# Fitting a minibinder to a helical face of an HxlR family regulator

A protein surface that mixes hydrocarbon with charge poses an awkward problem. A binder has to cover the greasy side chains while leaving the charged ones with either a partner or access to water. The target here, a DNA-binding HxlR family transcriptional regulator from Methanococcus maripaludis, offers such a surface, and the binder is a helical protein of 88 residues.

Target sequence, possibly one domain of the protein: MLINLLSKKHVKEIMTFLNESGEVHYSMIQKSLKINKGTLSSLLLLLIENEIVEKRKDETDGDEGLIKTFYYLTEYGKDVMGLFELEKALENRDNK

Starting binder: DFASKALSFLRQLKALVIRFARSVEKKASNEKEIRIVERVERVVRVMVREAVQELRKEGNKKAVKEVKEIGSEILSYLKIIKRRLESQ

Backbone model:
């Protein structure tokens, strides 16, 4: 359920980071947002289950013998960002 | 419970959309804002559909009615905003 997901801590922060960064490796998300590893993994799973985030495995960009997993917003995830963008657009208008 | 969370979220979103509609009465078009409104329209339809499905499973007919009413109101204001932005 989207409403339940959006109320969780860090969800807006993770989605905003992905929206700004595009496709990123797990460790970059963790380092940039400084979110506990277990918490980040759990939230990414929820975002994937809700079709907001998708993952892509890329063997060519990782260390030999390791699979690097990259995360990015789906088209639906970009639409959900619209909720946050609407709030910001109102703030911009109020400041003028 | 889920009903309380859903109604609280949708009421807050409705309040935000109403404030945006009032703000648009005062100022010029913005194509970026039109696209934002279109994205929010799509998301609201999904949120309402999902909330209604869950509330029906719970047998909460009153909350189903309220979610549908608030969702309709939000979409109506979003259409007004888009028309105003396009006509400028």
């Amino acid at each position: 359920m989207l409403i339940n997901l959006l109320s969780k801590k860090h969800v807006k922060e993770i989605m905003t980071f992905l929206n700004e960064s595009g496709e990123v490796h797990y460790s970059m998300i963790q380092k940039s947002l400084k979110i506990n590893k277990g918490t980040l993994s759990s939230l990414l799973l929820l975002l994937i289950e809700n079709e907001i985030v998708e993952k892509r495995k890329d063997e060519t960009d990782g260390d030999e013998g390791l699979i690097k997993t990259f995360y990015y917003l789906t088209e639906y995830g970009k639409d959900v960002m619209g909720l946050f963008e609407l709030e910001k657009a109102l703030e911009n208008r109020d400041n003028k | 419970d889920f009903a309380s969370k859903a109604l609280s979220f949708l009421r807050q979103l409705k309040a935000l959309v109403i404030r945006f509609a009032r703000s648009v009465e005062k100022k010029a078009s913005n194509e970026k804002e039109i696209r934002i409104v279109e994205r929010v329209e799509r998301v609201v339809r999904v949120m309402v559909r999902e909330a209604v499905q869950e509330l029906r499973k719970e047998g909460n007919k009153k909350a189903v009615k309220e979610v549908k009413e608030i969702g309709s109101e939000i979409l109506s204001y979003l259409k007004i905003i888009k028309r105003r932005l396009e006509s400028q």

All structures and binding effects here come from evaluating modelled complexes, and none is measured.

Binder helices 1 and 2 lie across a site running from target M1, L2 and I3, past target L83 and L86, to target R93 and D94. Each step is compared with the baseline, the best design so far. Target residues are always labelled as such, and all others are the binder's.

## Step 1: E33D, R39W, R42Y

Provided E33D, R39W and R42Y are present, the binder's hold on the target is predicted to loosen sharply. All three sit in helix 2. D33 keeps the salt bridge to target R93, but the arginines' bridges to target E85 and D79 disappear. W39 instead lies against target G82 and E85, and Y42 against target Y76 and D79. Covering carboxylates with neutral rings is a plausible cost, though no single substitution can be blamed.

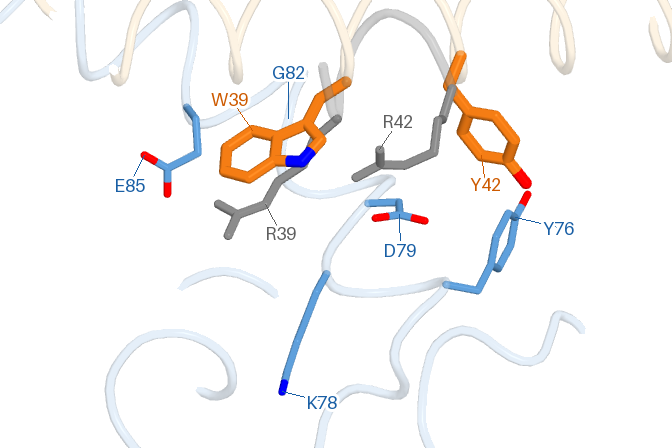
R39W and R42Y near target Y76, D79, G82 and E85, with old side chains in gray, new ones in orange and target residues in blue. In every panel, a dashed line is a polar contact in that particular model; some don't hold up in repeat predictions, and the text doesn't count them.

## Step 2: I36A

Following I36A, the binder is expected to bind much less tightly. I36, in helix 2, rests against target E85 and L86, whereas alanine only grazes them and target G82. Farther off, L16 loses target L90 and V43 loses target L83. The likely explanation is that isoleucine fills space that a methyl group cannot, and neighbouring side chains fail to compensate.

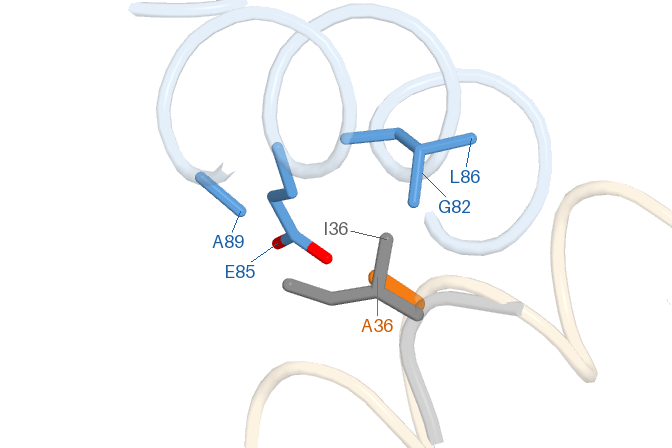
I36A beside target G82, E85, L86 and A89.

## Step 3: A6P, F20N, R39W

In the A6P, F20N, R39W variant, predicted recognition is far poorer than in the baseline. No reliable binding pose emerges, so the new contacts are unknown. Proline could disrupt helix 1, asparagine removes the ring that covers target L86, A89 and L90, and tryptophan cannot pair with target E85 as arginine does. Any of these might contribute.

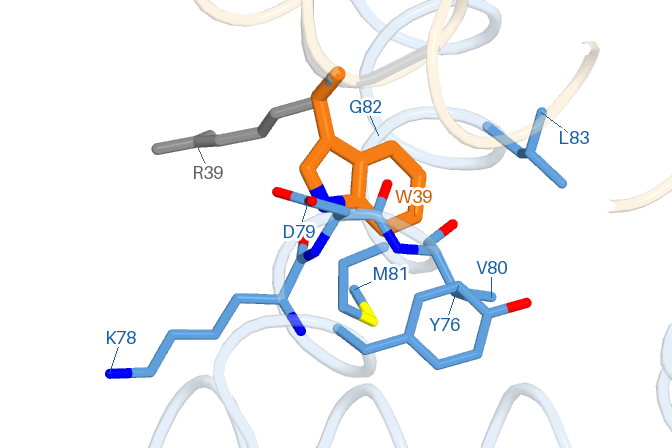
R39W near target K78, D79, G82 and L83, with the variant laid onto the earlier design's pose.

## Step 4: A51D

With A51D, the modelled hold on the target loosens. A51, in helix 2, just brushes target M1, and aspartate makes no lasting contact. M47 also loses target I3 and L83. Aspartate favors helices less than alanine does and adds charge beside E50 and E54, which may unsettle this stretch.

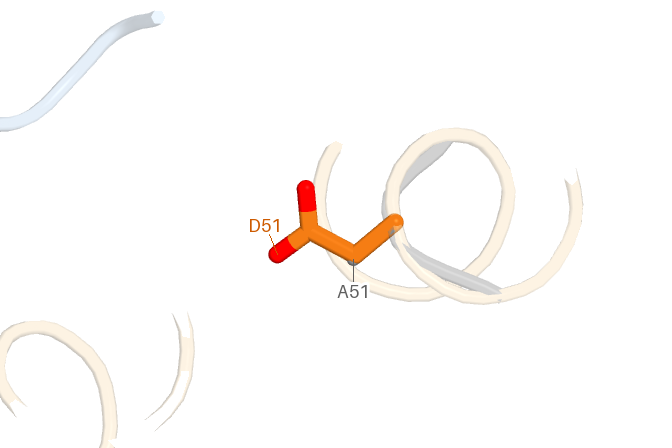
A51D, with the old binder laid onto the new pose and no target residue close enough to draw.

## Step 5: L16I, V43T, E50A

Following L16I, V43T and E50A, predicted binding is much weaker. In helix 1, L16 reaches target L86, E87 and L90, while I16 keeps only target L86. In helix 2, T43 adds hydrogen bonds to the backbone of target D79 and V80, but A50 gives up both target M1 and the hydrogen bond to the backbone of target L2. The new polar contacts apparently cannot offset the combined losses.

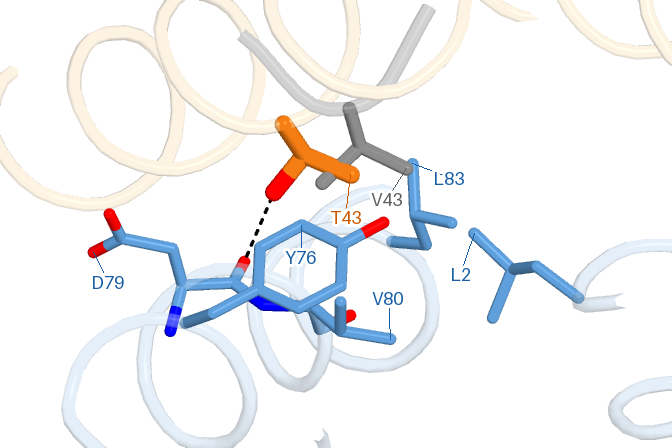
V43T among target L2, Y76, D79, V80 and L83.

## Step 6: A6W

In the A6W variant, computed recognition about equals the baseline's, so alanine stays. A6, in helix 1, skims target I3, while tryptophan settles against target M1, a contact that brings no net benefit. M47 loses the same contacts as in step 4, so those losses alone probably do not explain that earlier result.

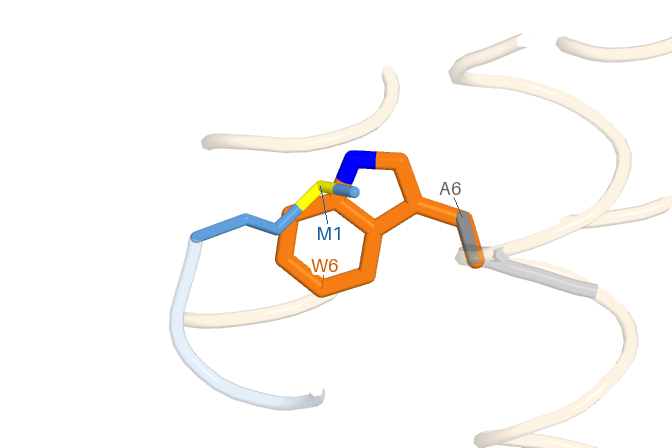
A6W beside target M1, with the old binder laid onto the new pose.

## Step 7: F20W

Provided F20W is present, the binder's grip is predicted to stay about the same. F20, in helix 1, spans target L86, A89 and L90, whereas tryptophan retains only target L86. Meanwhile, K27 and S29 gain hydrogen bonds to target R93, which may make up the difference. The baseline keeps phenylalanine.

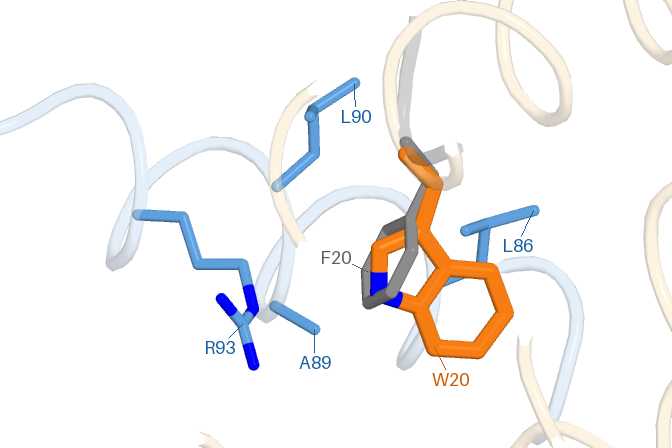
F20W near target L86, A89, L90 and R93.

## Step 8: S23A, V40I, A51G

Following S23A, V40I and A51G, the binder is expected to bind far less tightly. A23, in helix 1, touches target R93 but lacks the backbone hydrogen bond seen with serine. In helix 2, I40 meets target G82, L83 and L86 just as valine does, and G51 drifts clear of target M1. L16 also loses target L86 and E87. Crowding at position 40 or a glycine-weakened helix could be responsible, but this variant cannot separate the causes.

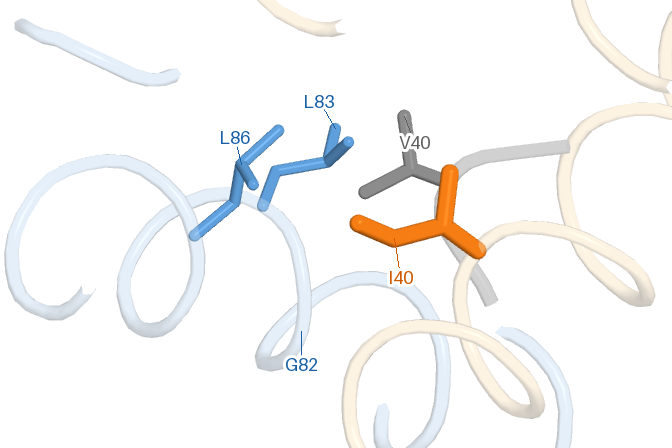
V40I against target G82, L83 and L86.

## Step 9: K5F

In the K5F variant, predicted recognition improves, and this design becomes the baseline. K5, in helix 1, makes only glancing contact with target I3 and N4. Phenylalanine lies against both and extends to target S7, while L10 also picks up target I3. A rigid ring probably covers this uncharged patch better than a flexible lysine, whose tip prefers water.

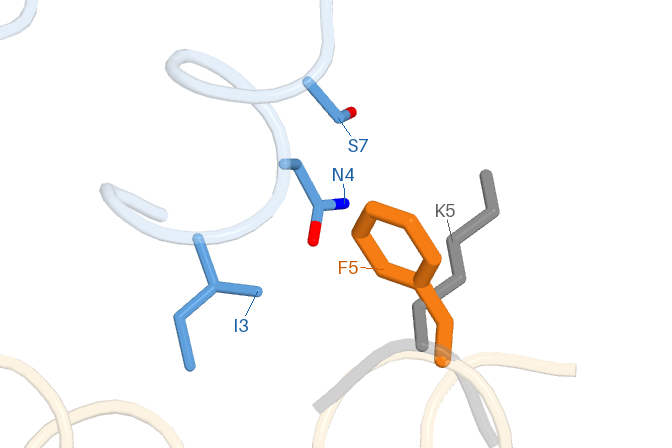
K5F beside target I3, N4 and S7.

## Step 10: N60D

With N60D, the modelled hold is essentially unchanged, and the substitution is not kept. Position 60 lies in a loop, and neither residue engages the target, which fits a charge being tolerated there.

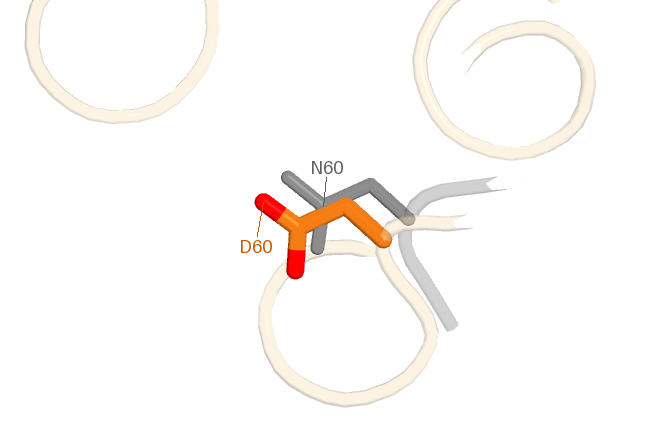
N60D, with no target residue close enough to draw.

## Step 11: F9M, F20Y, E50Q

Following F9M, F20Y and E50Q, predicted binding is weaker. M9, in helix 1, keeps phenylalanine's contacts with target I3 and L6. Y20 keeps target L86, A89 and L90 and adds target R93. Q50 loses the hydrogen bond to the backbone of target L2 and only skirts that end of the site. L10 also loses target I3, and M47 loses target L83. Looser packing around the target's N-terminus is a possible cause, with no substitution singled out.

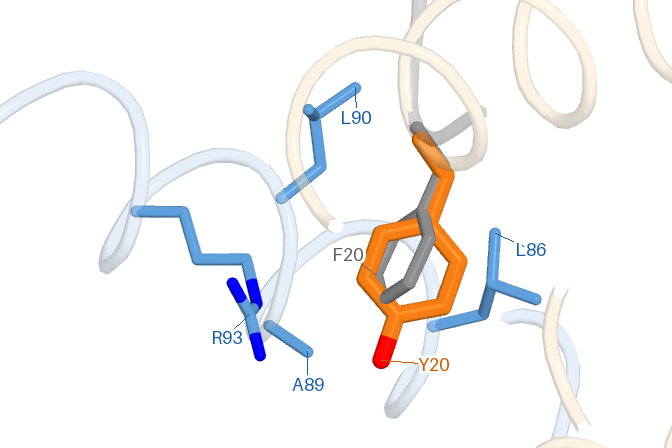
F20Y near target L86, A89, L90 and R93.

## Step 12: N30D, V43I, M47L

In the N30D, V43I, M47L variant, computed recognition is improved, and all three substitutions join K5F in the baseline. Loop position 30 stays clear of the target. I43 retains valine's contacts with target D79, V80 and L83 and also reaches target L2 and Y76. L47 keeps target L2 and I3 but releases target L83. Elsewhere, F2 gains target I3 and S23 gains a hydrogen bond to target R93, while V46 loses target Y76. Fuller packing around target L2 is a reasonable explanation, but the credit belongs to the set.

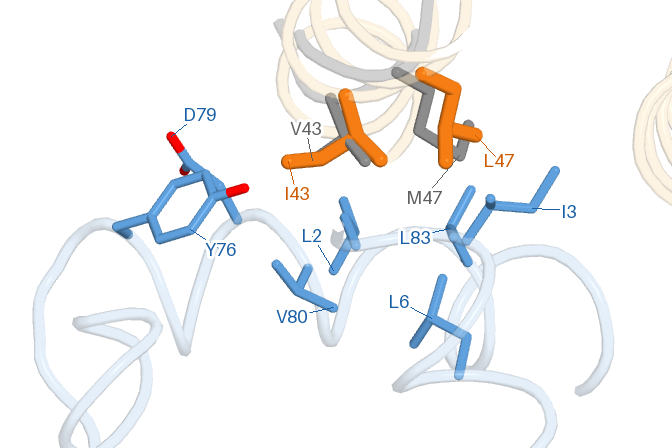
V43I and M47L among target L2, I3, L6, Y76, D79, V80 and L83.

## Step 13: L47Q

Provided L47Q is present, the hold is predicted to loosen greatly. Glutamine still touches target L2 and forms a hydrogen bond to target Y76, but it loses leucine's contact with target I3. F2 and F5 also lose target I3 and S7, respectively. Both methionine and leucine serve here, which suggests that one hydrogen bond cannot repay the cost of placing an amide among nonpolar groups.

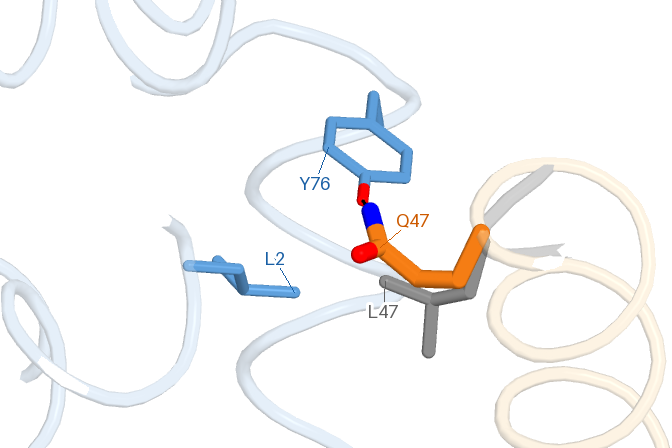
L47Q near target L2 and Y76, with the old binder laid onto the new pose.

## Step 14: E54W

Following E54W, the binder is expected to bind about as tightly as the baseline, which keeps glutamate. Either side chain, in helix 2, rests against target M1. The ring finds no additional partner, so its extra surface probably goes unused.

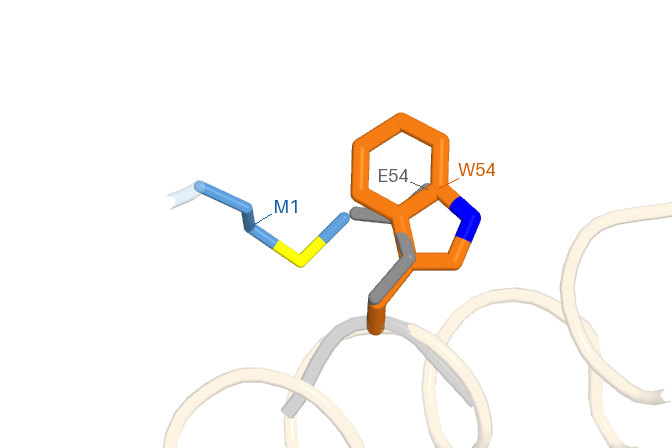
E54W beside target M1.

## Step 15: E50W

In the E50W variant, predicted recognition is far poorer. Tryptophan still meets target M1 but loses the hydrogen bond to the backbone of target L2. E54 comes away from target M1, F2 from target I3, and F5 from target S7. The ring likely removes a polar anchor and disturbs the surrounding fit as well.

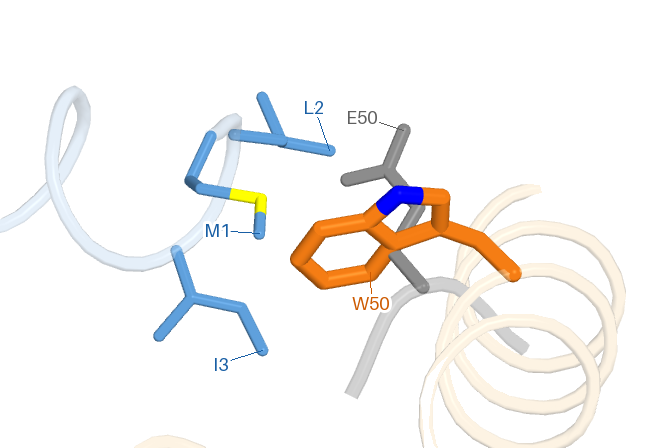
E50W near target M1, L2 and I3.

## Step 16: I43Q

With I43Q, the modelled hold loosens. Glutamine keeps target D79, V80 and L83 but loses target L2 and Y76, and V46 takes up contact with target L2. This largely nonpolar hollow seems better suited to branched hydrocarbon than to an amide.

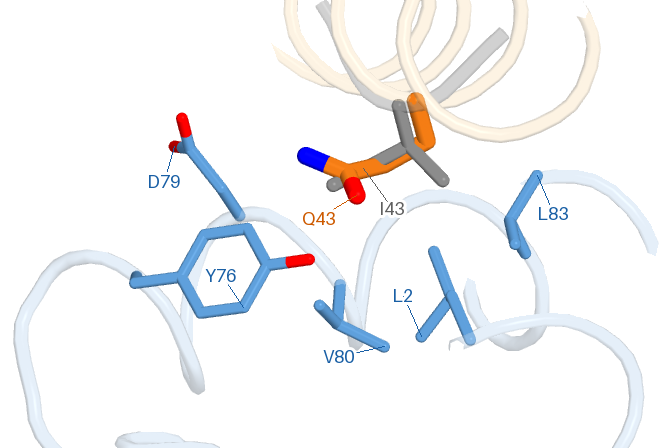
I43Q among target L2, Y76, D79, V80 and L83.

## Step 17: E50Q

Following E50Q, predicted binding about matches the baseline's, so glutamate remains. Glutamine preserves both the contact with target M1 and the hydrogen bond to the backbone of target L2. Accepting that bond appears to matter more than carrying a charge. In step 11, Q50 lacks the bond, so its ability to form it seems to depend on the rest of the design.

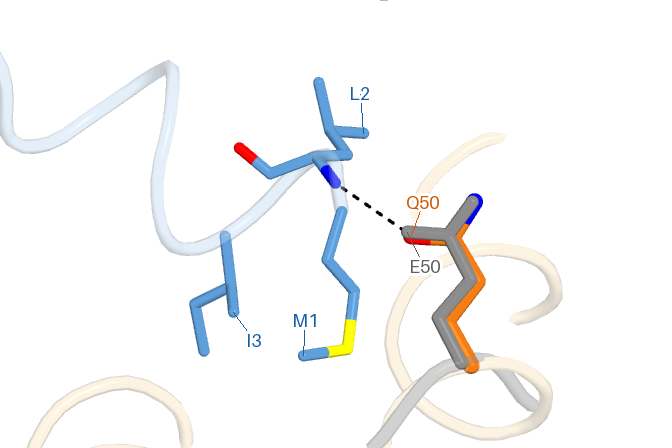
E50Q near target M1, L2 and I3.

## Step 18: F5L, S29P, K79S

In the F5L, S29P, K79S variant, computed recognition is about equal to the baseline's, and none of the three is kept. L5 holds target I3 and N4 but falls short of target S7. P29, in a loop, grazes target R93, to which K27 gains a backbone hydrogen bond. Position 79, in helix 3, stays off the interface. Leucine may be an adequate stand-in for the ring, although the other substitutions could mask a cost.

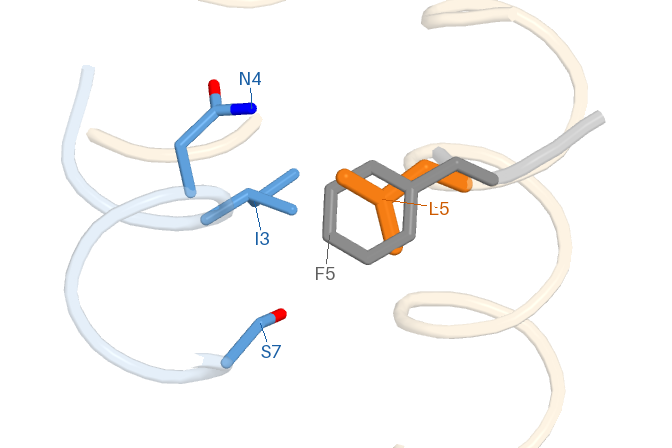
F5L beside target I3, N4 and S7.

## The resulting design

The best design overall comes from step 12 and carries K5F, N30D, V43I and M47L. It is predicted to bind far better than the starting binder, with a confidently modelled interface.

Final sequence: DFASFALSFLRQLKALVIRFARSVEKKASDEKEIRIVERVERIVRVLVREAVQELRKEGNKKAVKEVKEIGSEILSYLKIIKRRLESQ

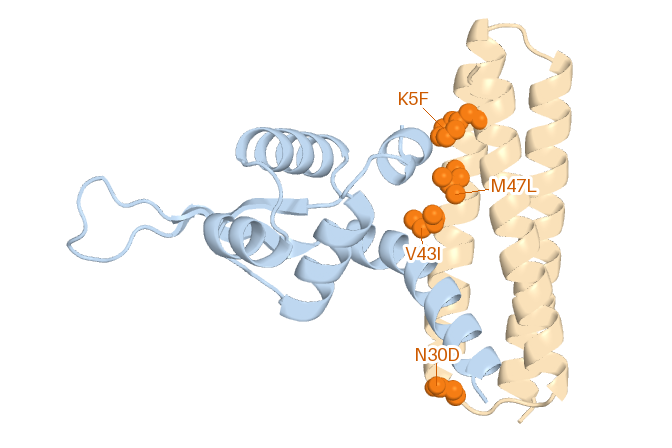
The whole final complex, with the target in pale blue, the binder in pale orange and the side chains that differ from the start as orange spheres.

## What this target wants

The predictions favor a continuous nonpolar strip. At the target's N-terminus, F2, F5, F9 and L47 surround target I3, and I43 reaches between target L2, V80 and L83. Position 5 does better with phenylalanine than with lysine, and positions 43 and 47 want aliphatic side chains. Farther along, L13, L16, F20, I36 and V40 cover target L83, L86 and L90. Position 36 needs more bulk than alanine supplies, and position 20 accepts either phenylalanine or tryptophan.

Around that strip, the models favor polar partners. Position 50 suits glutamate or glutamine, hydrogen-bonded to the backbone of target L2. R39 and R42 pair with target E85 and D79, E33 and S23 with target R93, and R19 with target D94, although none of these five is tested alone.

The predictions argue against glutamine at 43 or 47, alanine at 36, tryptophan at 50 and aspartate at 51. Less directly, they discourage trading the helix 2 arginines for aromatic rings. Extra bulk at 6 or 54 brings no predicted gain.